Antibody variants against oxalate decarboxylase OxdC

We start with an antibody Fv whose loops sit across a patch of strands and loops on oxalate decarboxylase OxdC. All the structures and binding effects here come from computation rather than experiment.

The target: MSQKDEFHNLEDGVGGLLRELAPGLTTRIFAGEQAMLSVVTIAPHASGTLHHHPEEQWGVLLEGTAIRVQGDEEIPVKKGDFWRTPGNVPHTMRAGPEGARVLDIFSPPRPEYRKPGKGFGA

The starting design: VH: QITLKESGPTLVKPTQTLTLTCSFSGFSLSTPGVLLGWIRQPPGKALEWLALIFGSDFKTHTTSLKTRLTISKDTSKNQVVLTMTNMDPVDTATYYCARQYKGEDMDGYSVDIWGQGTTVTVSS VL: ELVLTQPPSVSAAPGQKVTISCSGSSSILEYHFISWYQQLPGTAPKLLIYDNNNRASGIPDRFSGSKSGTSATLGITGLQTGDEADYYCGTQQLSTAFTVFGGGTELTVL

Predicted complex (target, then binder):
């Protein structure tokens, strides 16, 4: 990416690497050197696949409502809630009736998200 | 059409290892929204999941039996195999191979295809 | 842990209507979709209803499902002796991906 691409907006749908994570889950991915941001849009009632990865993840619910699943916990979350997912903890999320938008942050960046592809680790 | 068929022993002795094979046809484990695994039902009791395998080879096991259960797949043979160690008379049950599915037009998962089941008796 | 509660038994005469309830945690159940299963004596269960109220392929329209608040309901109208079975509700527990089943309801047709 050129250095002119350092400025972004979470809501305008512009930029990033587009990736379909699962049916009803799409993301725009912005990779840095030490961290990676992923802006996930989740259709109403859509859910991801239960999965894990070694990278530490933070998530912030930007819009809507969801159930955040990690480890043995299923936690309802609302706008402004945020969470940490330690490395290799299984996790997923299901959006409520109006869908959800989530900001995911990975450190270090996920290698599989630096390239075009589908799914959570393909 | 879509079929699941269980095979394996119907009688095992306490402490032995049970191995059950599910042969499936009419679908691929690579299809999005397909999960395959094992449910058991002790006589006169409710249904209980044991283990589930994903197309990605991610696996889940019921917590109470996690150390005794192994699930694996062989996509070249269209088979999923369950192994359960240290069998005990309380493990006597009918064991079902079962598919969980969520299609594009569906909101949630359900168990849409069941095998016929195989009754396993654990006794001395 | 998600727990689904069903009455242990229900009964009704042929031609009547019966309902079977299924209840769980209110906050968790709001994000979950209920499925219903019929298990005839000596057979494997089969899917009747998915996504709270959609009939599986080949299921007659006298079987219906609904979900309201913290509970879900299976309705059977025009009850037939062939409907004598155990009925289970189920929903996916997202942390395990398993369908969690209720304890089952034995339907007796008088």
């Amino acid at each position: 990416m050129s250095q002119k691409d350092e400025f972004h907006n979470l809501e305008d749908g512009v930029g990033g690497l587009l990736r379909e994570l699962a049916p009803g889950l799409t993301t725009r991915i912005f990779a840095g050197e030490q961290a990676m941001l992923s802006v996930v849009t989740i259709a109403p009632h859509a859910s991801g696949t239960l999965h894990h990865h070694p990278e530490e993840q933070w998530g912030v619910l930007l819009e809507g409502t969801a159930i955040r699943v990690q480890g043995d916990e299923e936690i309802p979350v609302k706008k402004g809630d945020f969470w940490r997912t330690p490395g290799n903890v299984p996790h997923t999320m299901r959006a409520g009736p109006e869908g959800a938008r989530v900001l995911d942050i990975f450190s270090p960046p996920r290698p599989e998200y630096r390239k075009p592809g589908k799914g959570f680790g393909a | 059409q879509i079929t699941l068929k269980e095979s394996g022993p119907t009688l095992v002795k306490p402490t032995q290892t049970l191995t059950l094979t599910c042969s499936f046809s009419g679908f691929s484990l690579s299809t999005p929204g397909v999960l395959l695994g094992w449910i058991r039902q002790p006589p006169g009791k409710a249904l209980e999941w044991l283990a589930l395998i994903f197309g990605s080879d991610f696996k889940t096991h019921t917590t109470s039996l996690k150390t005794r259960l192994t699930i694996s797949k062989d996509t070249s043979k269209n088979q999923v195999v369950l192994t359960m160690t240290n069998m005990d008379p309380v493990d006597t049950a009918t064991y079902y191979c079962a598919r969980q599915y969520k299609g594009e037009d569906m909101d949630g998962y359900s168990v849409d295809i069941w095998g016929q089941g195989t009754t396993v008796t654990v006794s001395s | 842990e998600l727990v689904l509660t069903q009455p242990p038994s229900v009964s009704a005469a042929p031609g009547q209507k019966v309902t079977i309830s299924c209840s769980g945690s209110s906050s968790i159940l709001e994000y979950h979709f209920i499925s219903w299963y019929q298990q005839l004596p000596g057979t494997a269960p089969k899917l009747l209803i998915y996504d709270n109220n959609n009939r599986a392929s080949g299921i007659p329209d006298r079987f219906s499902g609904s979900k309201s608040g913290t509970s879900a309901t299976l309705g059977i109208t025009g009850l037939q002796t062939g409907d004598e079975a155990d009925y289970y509700c189920g929903t996916q527990q997202l942390s395990t991906a398993f369908t969690v089943f209720g304890g089952g309801t034995e339907l007796t047709v008088l």

H: and L: mark the antibody's heavy and light chains, and unprefixed residues belong to the target. Numbering is sequential along each chain.

On the heavy side, H:F54 rests against T49 and L50, H:F58 against L50, H52 and P90, and H:D107 against H45. On the light side, L:Y31 covers A66, I67 and G96, L:H32 hydrogen-bonds to E74, and L:F33 meets H45 and R94. L:L94 and L:S95 lie along the stretch from V69 to E74. This design is our first running best.

1. We begin with L:I28L in CDR-L1, where isoleucine only grazes E74. The mutation is predicted to be harmless but no help, and we keep the starting design. Leucine reaches I67, E74 and P76, so extra contact alone need not make a better design.

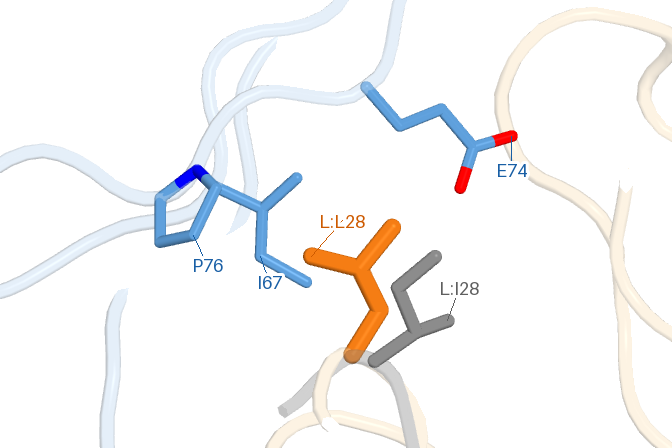
L:I28L is shown with the old side chain in gray, the new one in orange, and target residues I67, E74 and P76 in blue. The close-ups each come from a single predicted structure, whose polar contacts are dashed; the text goes by what most predictions agree on, which may be fewer bonds.

2. Next is L:S95H in CDR-L3. The serine touches D72 and makes a backbone hydrogen bond to E74. In silico, this variant performs about level with the running best, which stays. Histidine keeps those contacts and adds packing and hydrogen bonding with E74, perhaps only repaying the cost of displacing water.

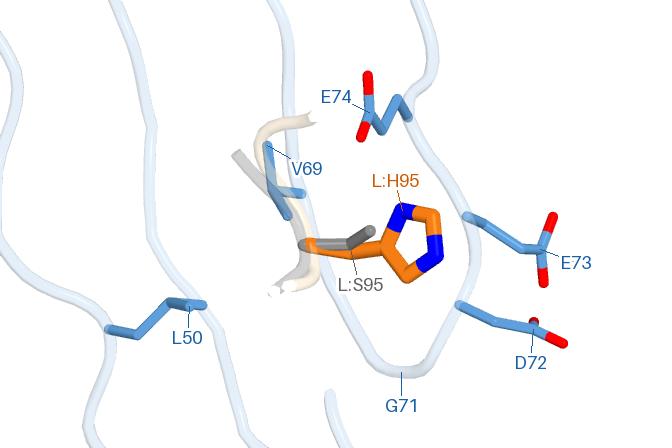
L:S95H is shown with target residues V69, D72, E73 and E74.

3. L:S95R puts a positive charge in place of that same serine beside D72 and E74. The result is a large predicted loss. The antibody can no longer be placed reliably, so we have no contacts to explain it. Acidic neighbors evidently do not guarantee that arginine will suit.

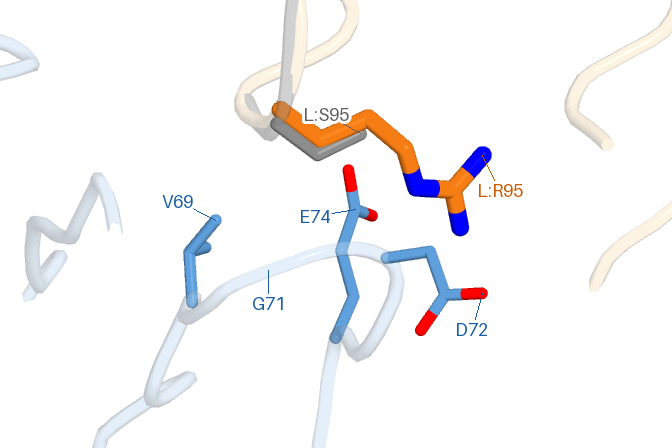
L:S95R is shown with target residues V69, G71, D72 and E74.

4. L:Y31F/L:F33W changes two CDR-L1 aromatics. The tyrosine covers A66, I67 and G96, with a backbone hydrogen bond to R94, while the phenylalanine touches H45 and R94. This pair underperforms badly in silico, and its binding pose is uncertain. The missing hydroxyl or the larger ring could be responsible, but we cannot separate them.

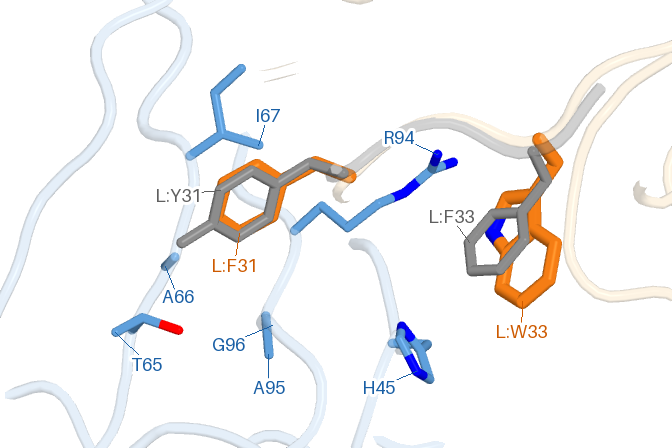
L:Y31F/L:F33W is shown with target residues H45, A66, I67, R94 and G96.

5. Now take H:G108E/L:I28L. The CDR-H3 glycine hardly reaches R94, and the isoleucine only brushes E74. Predicted affinity increases, and this becomes the running best. Glutamate forms a salt bridge with R94 and leucine again meets I67, E74 and P76, although L:S95 loses its backbone bond to E74. Since L:I28L alone made little difference, the new charge pair is the likely source of the gain.

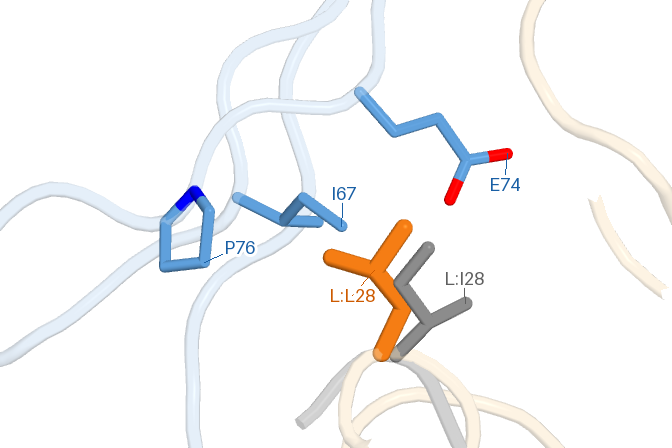
L:I28L is shown with target residues I67, E74 and P76.

6. L:Y31W enlarges the ring that lies over A66, I67 and G96. The modelled interface improves, and we carry tryptophan forward. It keeps the tyrosine's contacts, including the backbone bond to R94, and extends to T65 and P76, while L:L28 gives up I67. The broad indole probably covers this largely nonpolar surface more completely.

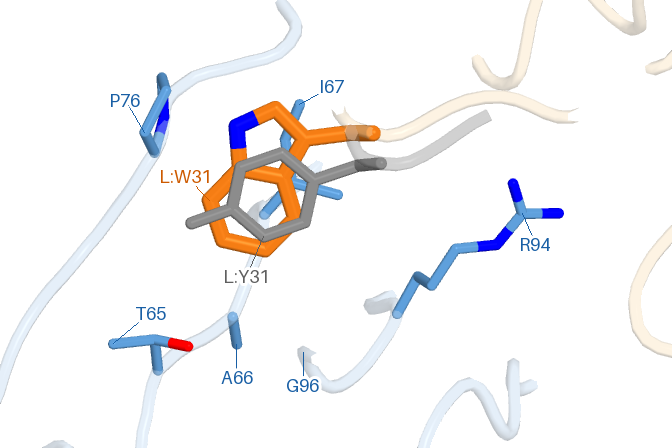
L:Y31W is shown with target residues T65, A66, I67, P76, R94 and G96.

7. In H:D107Y/L:W31I, we replace an aspartate that now only skims H45 and R94, along with the tryptophan spread around I67. Together they give a predicted loss. Tyrosine leans on H45 and makes a backbone hydrogen bond to R94, but isoleucine retains only I67. The shrunken footprint at L:31 is a plausible cause, though neither mutation is tested alone.

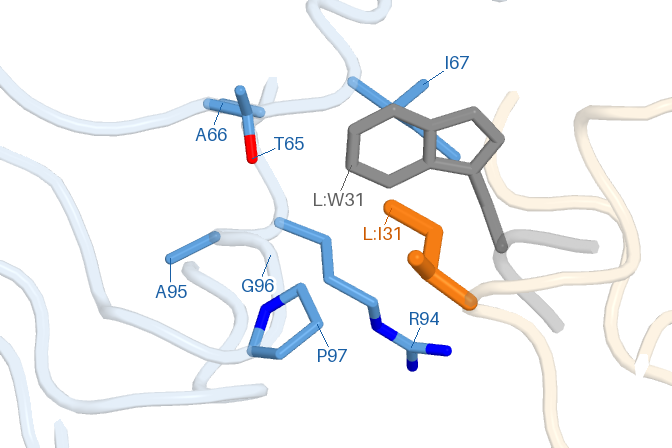
L:W31I is shown with target residues T65, A66, I67, R94 and G96.

8. L:Q92E alters a CDR-L3 glutamine that makes only marginal contact with R94. It is predicted to be helpful and joins the running best. The glutamate forms its own salt bridge with R94, and H:D107 gains a backbone bond to that residue. Glutamine and glutamate are nearly the same size, so charge is the likely explanation.

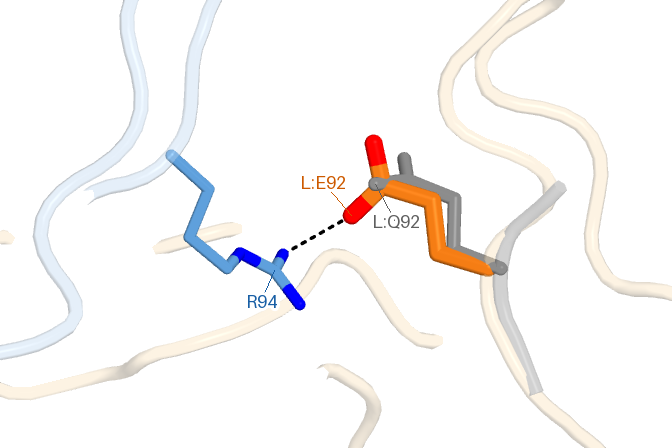
L:Q92E is shown with target residue R94.

9. L:L94V shortens a CDR-L3 leucine that touches V69, E74 and R94 and has a backbone bond to E74. Predicted affinity decreases sharply. Valine holds on to V69 and E74 but falls short of R94, and both H:D107 and L:F33 lose interactions with that arginine. The leucine's reach may help hold R94 among its partners.

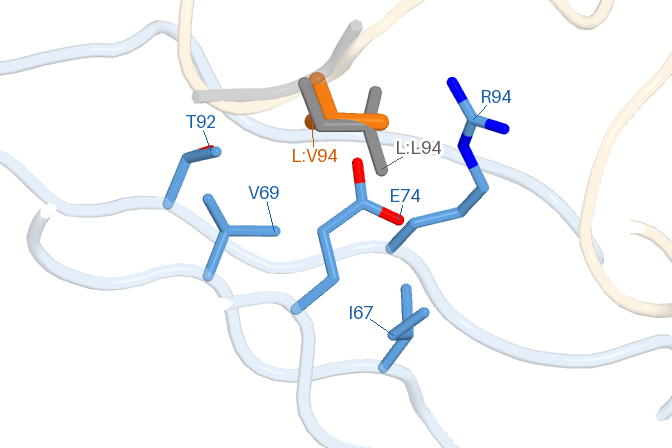
L:L94V is shown with target residues I67, V69, E74, T92 and R94.

10. With L:S95Y we return to the serine, which at this stage touches just D72. Predicted affinity is essentially unchanged, so serine stays. Tyrosine lies along D72, E73 and E74, suggesting that this acidic stretch has room for a ring but offers little reward for one.

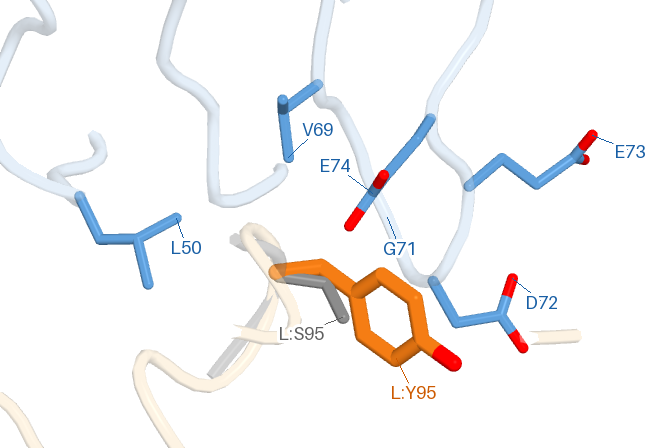
L:S95Y is shown with target residues V69, D72, E73 and E74.

11. L:L94Y puts an aromatic ring where leucine meets V69, E74 and R94. The modelled interface deteriorates. Tyrosine adds contact with I67 and a hydrogen bond to R94, but the H:E108 salt bridge disappears, positively charged H:K102 ends up near R94, and H:F54 loses T49. The ring seems to win local contacts at the expense of the surrounding charge arrangement.

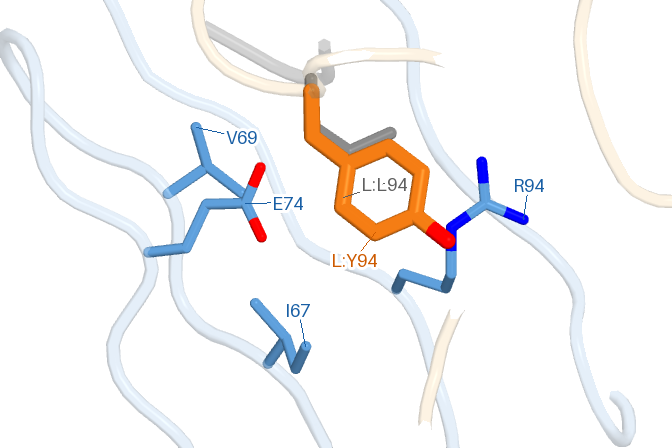
L:L94Y is shown with target residues I67, V69, E74 and R94.

12. L:L28Y replaces the leucine resting against E74 and P76. Here we see a large predicted loss. Tyrosine touches and hydrogen-bonds to E74, but neither it nor L:W31 reaches P76. Farther away, H:E104 loses its contact with P23, and H:K102 approaches the like-charged R94. A ring may be too bulky here, shifting how the antibody sits.

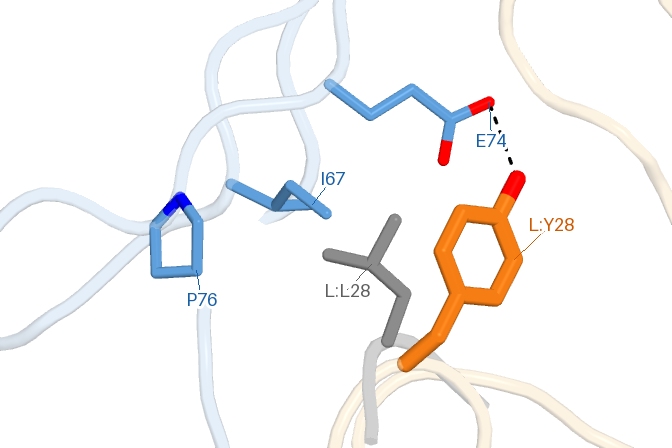
L:L28Y is shown with target residues I67, E74 and P76.

13. Consider H:K102S/L:L94F. The CDR-H3 lysine lightly brushes S47 and G48, and the leucine sits against V69, E74 and R94. The combination is predicted to be very harmful. Serine finds no lasting contact, while phenylalanine keeps the leucine's partners and adds I67. Elsewhere, H:E104 loses P23 and L:F33 loses R94. Crowding by the ring would fit the tyrosine result at L:94, but removing the lysine may also matter.

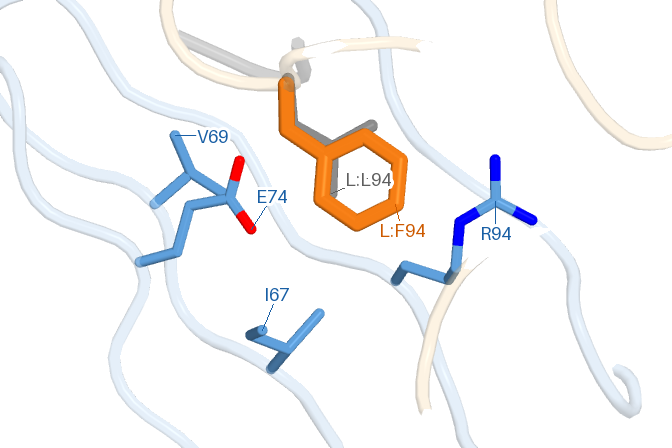
L:L94F is shown with target residues I67, V69, E74 and R94.

14. H:D107Y/L:L94M changes the aspartate, with its backbone bond to R94, and the same leucine beside V69, E74 and R94. This variant outperforms the running best in silico and takes its place. Tyrosine keeps the backbone bond and adds packing against H45, methionine preserves the leucine's contacts, and H:K102 gains a hydrogen bond to S47. Better coverage of H45 and the flexibility of methionine could each contribute, so the credit goes to the pair.

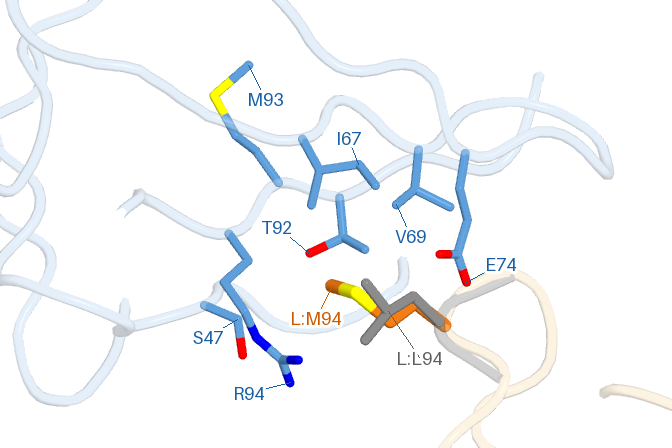
L:L94M is shown with target residues I67, V69, E74 and R94.

15. H:K102T/L:W31L replaces the lysine bonded to S47 and the tryptophan covering T65, A66, I67, P76 and G96. In silico, it underperforms. Threonine makes no steady contact, and leucine touches only I67 and P97 while keeping the backbone bond to R94. Reduced coverage at L:31 is again a likely cost, possibly alongside the lost S47 bond.

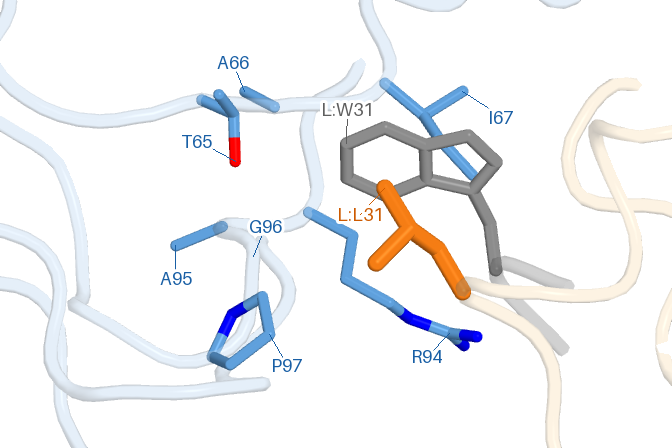
L:W31L is shown with target residues T65, A66, I67, R94, G96 and P97.

The overall best is variant 14, which carries H:D107Y/H:G108E/L:I28L/L:Y31W/L:Q92E/L:L94M. It shows a large predicted gain over the start, and its interface is modelled with confidence.

Its sequence: VH: QITLKESGPTLVKPTQTLTLTCSFSGFSLSTPGVLLGWIRQPPGKALEWLALIFGSDFKTHTTSLKTRLTISKDTSKNQVVLTMTNMDPVDTATYYCARQYKGEDMYEYSVDIWGQGTTVTVSS VL: ELVLTQPPSVSAAPGQKVTISCSGSSSLLEWHFISWYQQLPGTAPKLLIYDNNNRASGIPDRFSGSKSGTSATLGITGLQTGDEADYYCGTEQMSTAFTVFGGGTELTVL

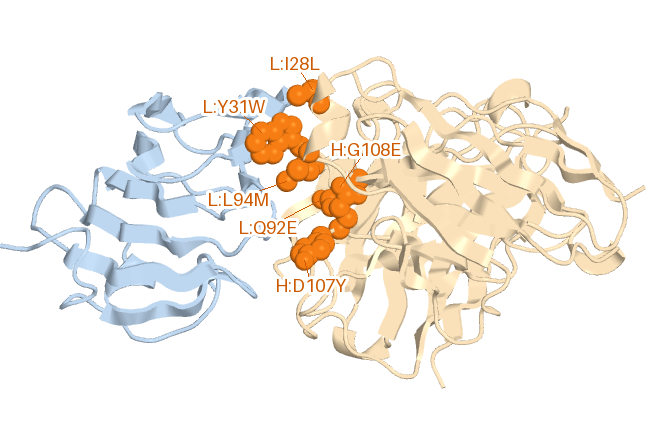
The final complex is shown with the target in pale blue, the antibody in pale orange, and side chains that differ from the start as orange spheres.

So what does this target want from a binder? The predictions favor acidic partners for R94, supplied by glutamates at H:108 and L:92, and a broad aromatic at L:31, where tryptophan covers the surface around I67. They favor a nonaromatic hydrophobic residue at L:94 that spans V69 and R94, either leucine or methionine, with methionine tested only alongside the H:107 tyrosine that meets H45. In the final model, H:F54 and H:F58 still cover the L50 region and L:H32 still bonds to E74, though no variant probes them.

The predictions argue against valine or rings at L:94, tyrosine in place of the aliphatic residue at L:28, and arginine at the otherwise tolerant L:95. Less directly, paired mutations caution against smaller side chains at L:31, tryptophan at L:33 and removing the H:102 lysine. Above all, they favor keeping the partners of R94 in place over adding contacts that disturb them.